# Tuning an antibody against a Spo0E-like protein

The target is a Spo0E-like sporulation regulatory protein from Metabacillus sediminilitoris.

Target sequence: MILRGILKLSNKIDAHRQDIPTLVQNKGISHPDVITTTQKLSEEIEIMQHIIDSIQSIKNNHTRKSDNESLKQDLRNINKYR

Starting antibody Fv: VH: DVQLQESGPSLVKPSQTLSLTCSVTGDSRKVGIWSWIRKFPGNRLEYMGFVTVDGMTAYNPSLKSRISITRDTSKNQYYLDLNSVTTEDTATYYCANIGFDYWGQGTLVTVSA VL: DIVLTQSPATLSVTPGNSVSLSCRASQSVGTSLHWYQQKSHESPRLLIKYASELESGIPSRFSGSGSGTDFTLSINSVETEDFGMYFCQQTVGWNATFGGGTKLEIK

Computed backbone of the complex, before any changes:
């Protein structure tokens, strides 16, 4: 459930990140499509950062070892977008 | 409703690194690319380069490998480093968003012995 | 690199008269050409985007025209607050170069 949401967000970030160099080259740095795509990317990264911060807050509480292994895996999947 | 503000030293000695910060406040979600521009004495503007929120960069070839633009998204700050400065790098430095409709107030940096 | 040449370098005008400022590109920029005003002690202010699109909040006495290599910024009935520097900028790719500027001053 949370993992599926994180992966979906990660895919959106990857897609928009990959689009930006091509859009800038083909349309120019100030083109509306570049602006829109970079705004979407900024919002997605902000949401991902909020998720990361929330996971860090949970990690500060006492939790079982098995819960920590699942959390560590989720953190590895999303840290590439920091 | 985005506000940009440049900060850093107003005086730098030749051969040192010029380091500036662009601080962004307001609705930062509206901005995805951050540019640095400088205005020389005599009113000539030079586009220096950009950084995206995820760290992609491009730099004006005239600055060669002297320039570095970086970011800290948790602080909503974007940084300019210009290495090995000379008196010819004396300018007012601006940061601006992708559409160039939001600019910082500018900071004058003088390079002098 | 695309070089933008602005002319004249200085333009003296009596308030109430109209003026035109020129920007010429070394190669075609299509309509990816923008105009800025910079008054003393202020940051550049976007006036016209994409050759002819008036930016929100800019007075209608400002207008832009042109495509390709030749562009014009027109100011009908210049007002005292219009004096200052005017720059053109191209954004064909990522390296958004600027023209040398035109100083608009009171005659």
């Amino acid at each position: 459930m949370i993992l599926r949401g994180i992966l979906k967000l990660s895919n959106k970030i990857d897609a928009h990140r990959q689009d930006i160099p091509t859009l800038v080259q083909n349309k120019g740095i100030s083109h509306p499509d570049v602006i829109t795509t970079t705004q979407k990317l900024s919002e997605e990264i902000e949401i991902m950062q909020h998720i990361i911060d929330s996971i860090q807050s949970i990690k500060n509480n006492h939790t079982r070892k098995s819960d920590n292994e699942s959390l560590k895996q989720d953190l590895r999947n999303i840290n590439k977008y920091r | 409703d985005v506000q940009l503000q440049e900060s850093g030293p107003s005086l730098v000695k030749p051969s040192q690194t010029l380091s500036l910060t662009c601080s962004v406040t307001g609705d930062s979600r509206k901005v995805g690319i951050w540019s640095w521009i400088r205005k020389f004495p005599g009113n000539r503007l030079e586009y220096m380069g950009f950084v995206t929120v995820d760290g992609m960069t491009a730099y004006n070839p005239s600055l060669k490998s002297r320039i570095s633009i970086t970011r800290d998204t948790s602080k909503n700050q974007y940084y300019l480093d210009l290495n090995s400065v000379t008196t010819e790098d004396t300018a007012t430095y601006y940061c601006a968003n992708i559409g160039f409709d939001y600019w910082g107030q500018g900071t004058l940096v003088t390079v002098s012995a | 690199d695309i070089v933008l040449t602005q002319s004249p370098a200085t333009l003296s005008v009596t308030p109430g008269n109209s003026v035109s400022l020129s920007c010429r590109a070394s190669q075609s920029v299509g309509t990816s050409l923008h105009w800025y005003q910079q008054k003393s002690h202020e940051s550049p202010r976007l006036l016209i985007k994409y050759a002819s699109e008036l930016e929100s909040g800019i007075p209608s006495r400002f207008s832009g025209s042109g495509s390709g290599t030749d562009f014009t910024l027109s100011i009908n009935s210049v007002e005292t607050e219009d004096f200052g520097m005017y720059f053109c900028q191209q954004t064909v790719g990522w390296n958004a170069t600027f023209g040398g500027g035109t100083k608009l001053e009171i005659k």

The site comprises two helical stretches, Arg17 to Lys27 and Pro32 to Ile45, and the loop between them: Gly28, Ile29, Ser30 and His31. Antibody residues are marked HC (heavy chain) or LC (light chain) and numbered sequentially along each chain; unmarked residues are the target's.

All structures and binding effects here are computed, not measured. Each candidate is built on and compared with the incumbent, the best design so far.

## HC Arg29Tyr + LC Tyr50Asp + LC Gly93Val

HC Arg29 forms a salt bridge with Glu46, LC Tyr50 hydrogen-bonds to the Ser30 and His31 backbone, and LC Gly93 pairs backbones with Ile29. Would these substitutions hurt binding?

Yes, they are predicted to hurt badly. No reliable pose emerges, so the cause is uncertain, though all three disturb polar contacts.

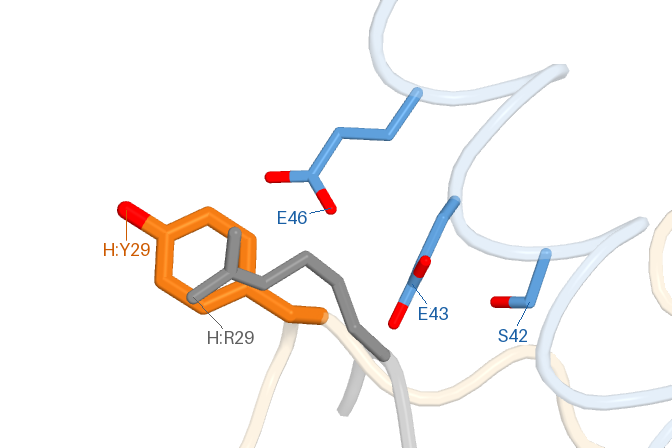
HC Arg29Tyr, overlaid on the earlier pose near Ser42, Glu43 and Glu46, with the old side chain gray, the new orange and the target blue. The close-ups each come from a single predicted structure, whose polar contacts are dashed; some don't hold up in repeat predictions, and the text doesn't count them.

## HC Ile33Thr + LC Val92Thr

HC Ile33 rests against Ile29 and Thr38, while LC Val92 makes a backbone hydrogen bond with Gly28. How does affinity respond to two threonines?

Predicted affinity increases, and this becomes the incumbent. HC Thr33 keeps only Thr38, LC Thr92 loses the hydrogen bond, and HC Tyr47 reaches Ile29. These contacts do not readily explain the gain.

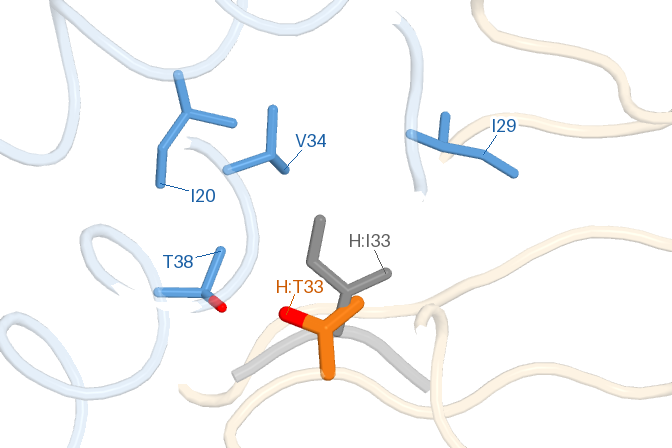
HC Ile33Thr among Ile20, Ile29, Val34 and Thr38.

## HC Gly99Pro + LC Asn95Thr

HC Gly99 grazes Ser30 and Ile35; LC Asn95 has no lasting contact. Is this pair expected to increase affinity?

Yes, an increase is expected, and both carry forward. HC Pro99 settles against Ile35 and LC Thr95 brushes Ile29, although some neighboring contacts fade. Proline may stiffen the antibody loop while adding nonpolar surface.

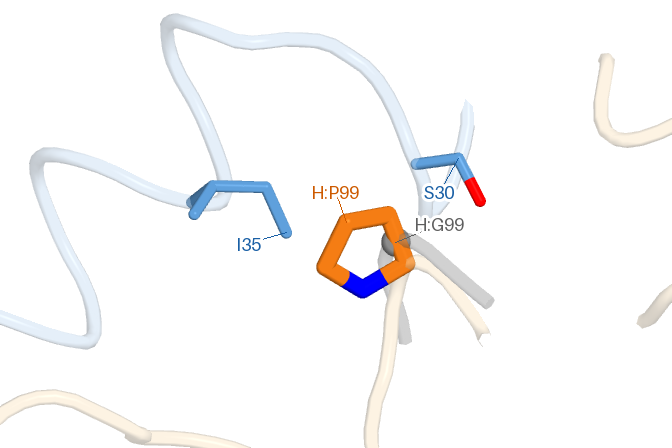
HC Gly99Pro beside Ser30 and Ile35.

## HC Ser28Gln + HC Pro99Ile + LC Thr92Gln

HC Ser28 skims Ser42, HC Pro99 sits on Ile35, and LC Thr92 lightly meets Val24, Lys27 and Gly28. Does this trio bind better?

No, it is predicted to bind far worse, with no dependable pose. Losing proline's backbone constraint is one possible cause.

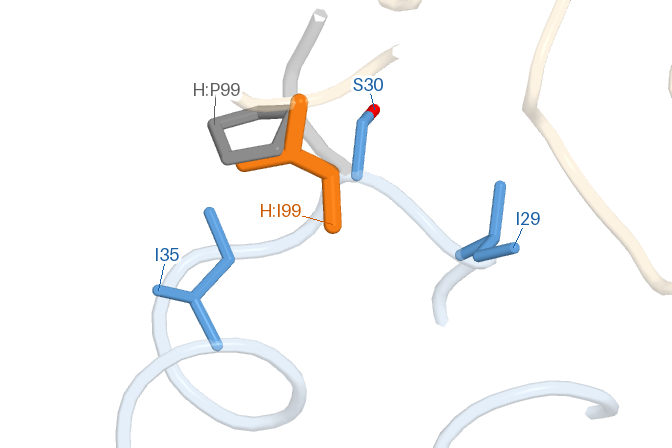
HC Pro99Ile near Ile29, Ser30 and Ile35.

## HC Ile98Phe + HC Phe100Trp

Both original side chains lean on Ile29. True or false: enlarging them changes binding very little?

False; modelled binding deteriorates sharply. HC Phe98 touches Ile29, Ser30 and Ile35, but HC Trp100 hardly reaches Ile29, and LC Tyr50 loses His31 and Pro32. The extra bulk may displace the target loop.

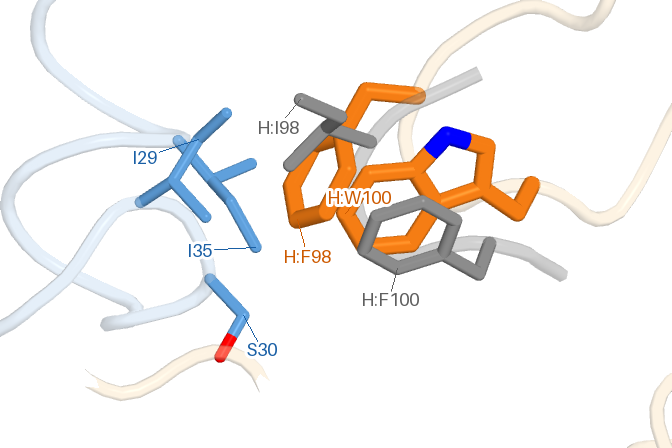
HC Ile98Phe + HC Phe100Trp around Ile29, Ser30 and Ile35.

## HC Phe100Met + LC His34Phe + LC Tyr50Met

HC Phe100 contacts Ile29, LC His34 grazes Ser30, and LC Tyr50 binds the loop backbone and Pro32. Would replacing them weaken binding?

No, the prediction shows no real effect, so the incumbent stays. HC Met100 disengages, LC Phe34 presses on Ser30, and LC Met50 lies against His31 and Pro32. New packing may offset the lost hydrogen bonds.

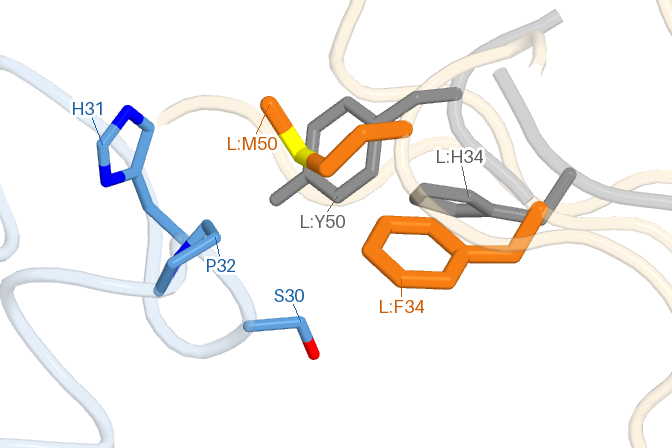
LC Tyr50Met + LC His34Phe beside Ser30, His31 and Pro32.

## HC Lys30Ser + HC Pro99Leu

HC Lys30 hydrogen-bonds to Gln39 through its backbone, and HC Pro99 meets Ile35. What happens to affinity?

Computed affinity falls steeply, and no trustworthy pose forms. Leucine is nonpolar too, so proline's shape may be what matters, though the serine could contribute.

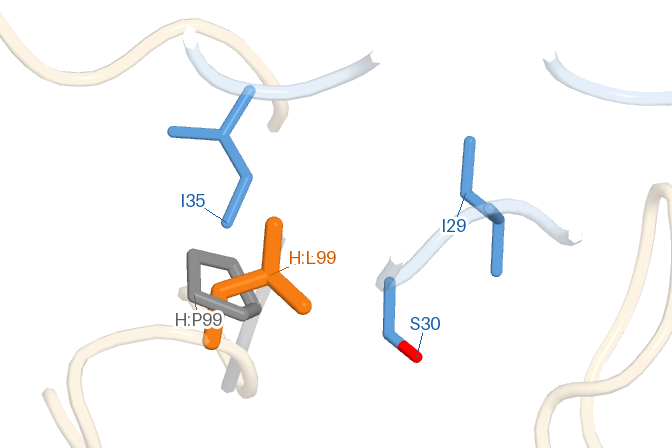
HC Pro99Leu near Ile29, Ser30 and Ile35.

## HC Gly32Ala + HC Thr33Ile + HC Met56Leu

HC Gly32 and HC Thr33 only brush the helix around Thr38, while HC Met56 covers Ile20 and Pro21. Should we expect higher affinity?

Yes, a rise is expected, giving a new incumbent. HC Ala32 fits against Thr38 and Gln39, and the restored HC Ile33 bridges Ile29 and Thr38. HC Thr52 also reaches Thr38, and LC Tyr50 gains a hydrogen bond to Ser30. Snugger packing plausibly outweighs the lighter touch of HC Leu56.

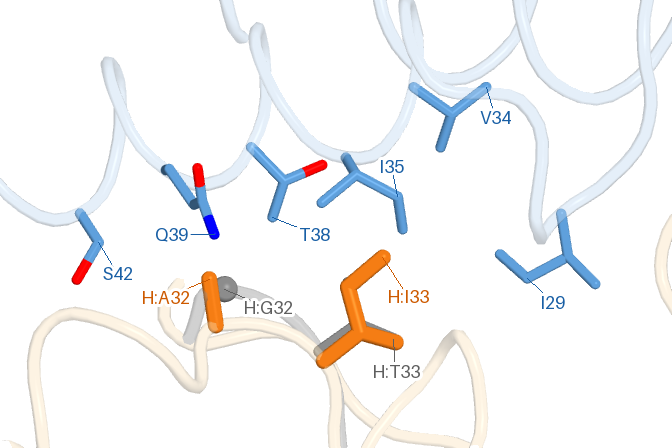
HC Gly32Ala + HC Thr33Ile facing Ile29, Ile35, Thr38 and Gln39.

## HC Phe50Leu + HC Thr52Trp + HC Pro99Asn

The outgoing residues touch Ile29, Thr38 and Ile35, respectively. Do their replacements improve binding?

No, predicted binding is much worse. HC Trp52 spreads across Ile20, Val24 and Ile29 and hydrogen-bonds to Thr38, while the other two keep their partners. However, HC Ile33 loses Ile29. Crowding or the missing proline could cancel the added contact.

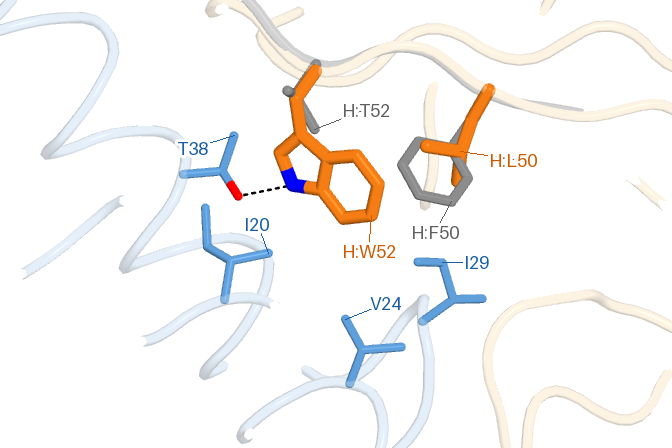
HC Thr52Trp + HC Phe50Leu among Ile20, Val24, Ile29 and Thr38.

## HC Arg29Ser + HC Ala32Leu + HC Ile98Met

HC Arg29 now just grazes Gln39, HC Ala32 meets Thr38 and Gln39, and HC Ile98 covers Ile29 and Ser30. Is it true that these substitutions change little?

It is false; computed binding deteriorates. Each keeps its partners, but HC Ile33 and HC Thr52 lose Thr38, and HC Pro99 loses Ile35. The leucine may prop the helix away.

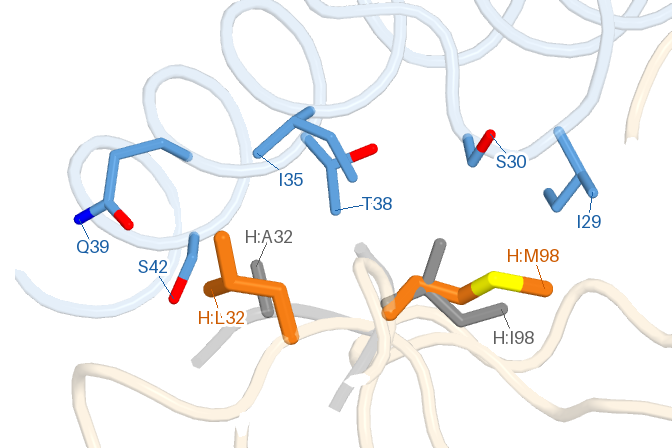
HC Ala32Leu + HC Ile98Met near Ile29, Ser30, Thr38 and Gln39.

## HC Ile98Gly + LC Thr92Leu

HC Ile98 lies on Ile29 and Ser30; LC Thr92 skims Val24, Lys27 and Gly28. Would this pair do harm?

Yes, it is predicted to weaken binding. HC Gly98 makes a backbone hydrogen bond to Ser30 but gives up Ile29, as does HC Ile33, and LC Leu92 has no stable contact. Despite gains elsewhere, Ile29 is probably less well enclosed.

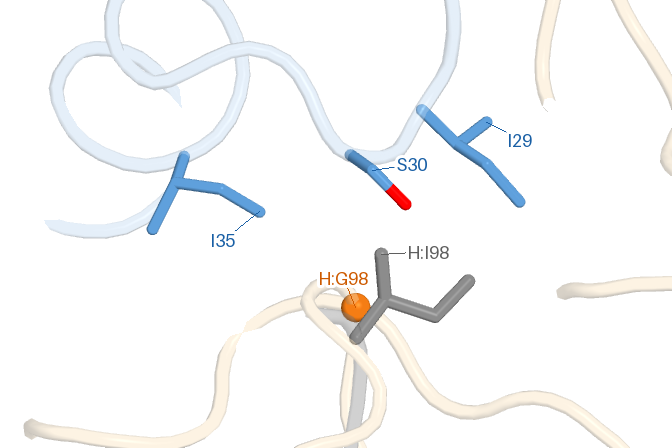
HC Ile98Gly beside Ile29, Ser30 and Ile35.

## HC Ile98Phe + LC Tyr50Asp + LC Trp94Tyr

HC Ile98 and LC Tyr50 hold the target loop, while LC Trp94 covers Pro21 and Val24 and hydrogen-bonds to Gln25. What is the effect on affinity?

Predicted affinity drops greatly, without a credible pose. The first two substitutions also appeared in earlier heavy losses, so the effect of LC Tyr94 remains unknown.

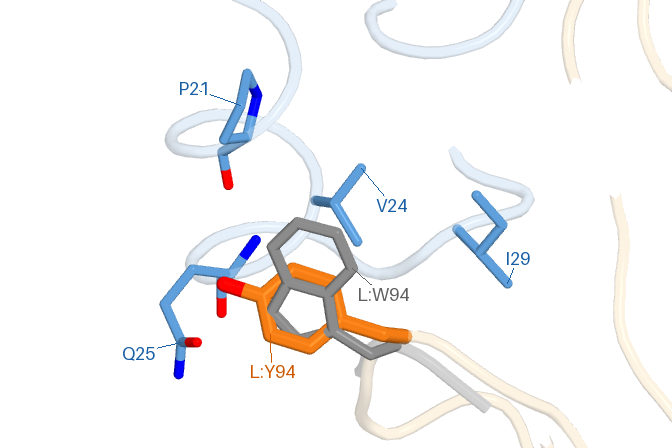
LC Trp94Tyr, overlaid on the earlier pose near Pro21, Val24, Gln25 and Ile29.

## HC Lys30His + LC Ser32Arg + LC Tyr50Ile

HC Lys30 bonds to Gln39, LC Ser32 brushes Lys27, and LC Tyr50 engages Ser30 through Pro32. Is an affinity increase expected?

No; a decrease is expected. HC His30 keeps the backbone bond and LC Arg32 adds one to the Lys27 backbone, but LC Ile50 loses steady contact. Unlike methionine, branched isoleucine apparently offers no packing in exchange for tyrosine's hydrogen bonds.

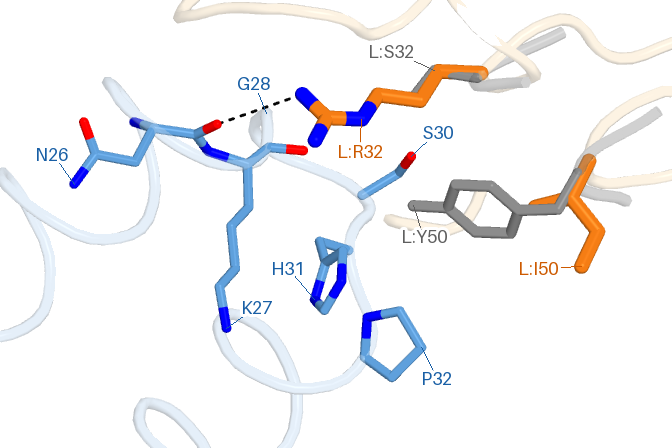
LC Tyr50Ile + LC Ser32Arg along Lys27, Ser30, His31 and Pro32.

## HC Arg29Gly + HC Val53Thr

HC Arg29 scarcely meets Gln39, and HC Val53 rests on Ser42. Does this pair bind more tightly?

No, modelled binding stays about the same, and the incumbent remains. HC Gly29 disengages, HC Thr53 adds a hydrogen bond to Ser42, and HC Thr52 loses Thr38. The new bond may merely replace one with water.

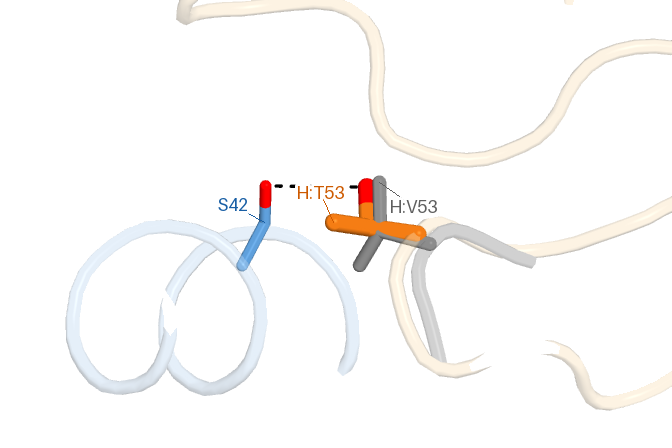
HC Val53Thr beside Ser42.

## HC Phe50His + LC Thr92Tyr

HC Phe50 contacts Ile29, and LC Thr92 lies lightly near Gly28. True or false: binding hardly changes?

False; predicted binding declines. HC His50 still meets Ile29 and LC Tyr92 only grazes Gly28. Polar histidine probably suits the hydrophobic Ile29 less well, though neither substitution is tested alone.

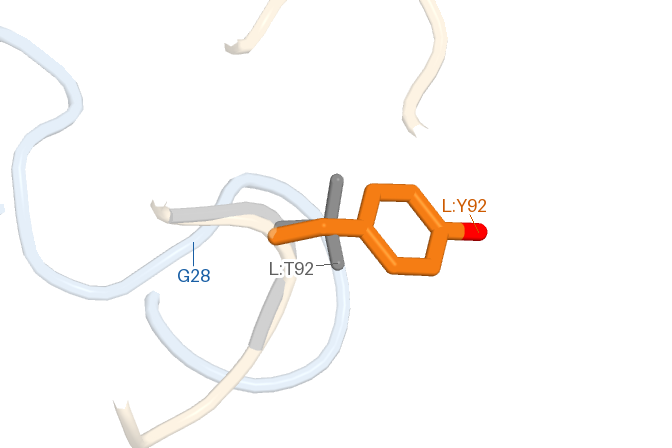
LC Thr92Tyr beside Gly28.

## The resulting design

The best design carries HC Gly32Ala + HC Met56Leu + HC Gly99Pro + LC Val92Thr + LC Asn95Thr, with HC Ile33 restored. It is predicted to bind far better than the start, with moderate confidence in its interface.

Final sequence: VH: DVQLQESGPSLVKPSQTLSLTCSVTGDSRKVAIWSWIRKFPGNRLEYMGFVTVDGLTAYNPSLKSRISITRDTSKNQYYLDLNSVTTEDTATYYCANIPFDYWGQGTLVTVSA VL: DIVLTQSPATLSVTPGNSVSLSCRASQSVGTSLHWYQQKSHESPRLLIKYASELESGIPSRFSGSGSGTDFTLSINSVETEDFGMYFCQQTTGWTATFGGGTKLEIK

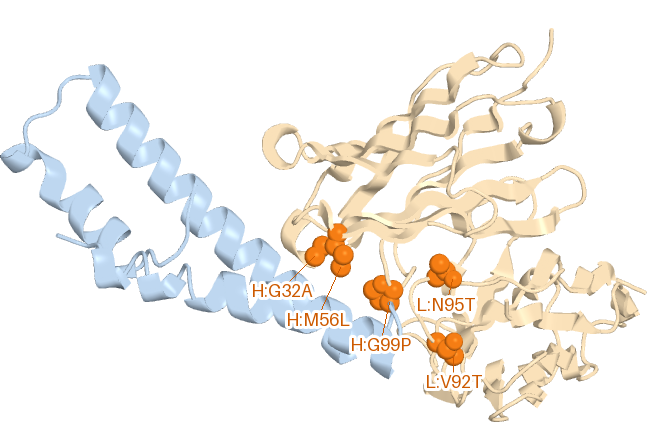
The final complex, with the target pale blue, the antibody pale orange and side chains changed from the start as orange spheres.

## What this target wants

The predictions favor enclosing Ile29 with hydrophobic HC Ile33, HC Phe50 and HC Ile98, while LC Gly93 pairs with its backbone. LC Tyr50 and LC Thr91 hydrogen-bond to Ser30, with the tyrosine also reaching His31 and Pro32. Methionine can replace it in at least one combination.

Along the helices, they favor compact residues: HC Pro99 on Ile35, HC Ala32 and HC Thr52 at Thr38, and HC valine or threonine 53 at Ser42. The HC Lys30 backbone holds Gln39, LC Trp94 covers Pro21 and Val24, and HC Asp54 forms a salt bridge with Arg17.

Because substitutions come in groups, the cautions are inferences. The predictions argue against replacing HC Pro99 or HC Ile98, putting aspartate or isoleucine at LC 50, and adding bulk at HC 32, HC 52 or LC 92. Extra contact seems of little use when it unsettles the hold on the target loop.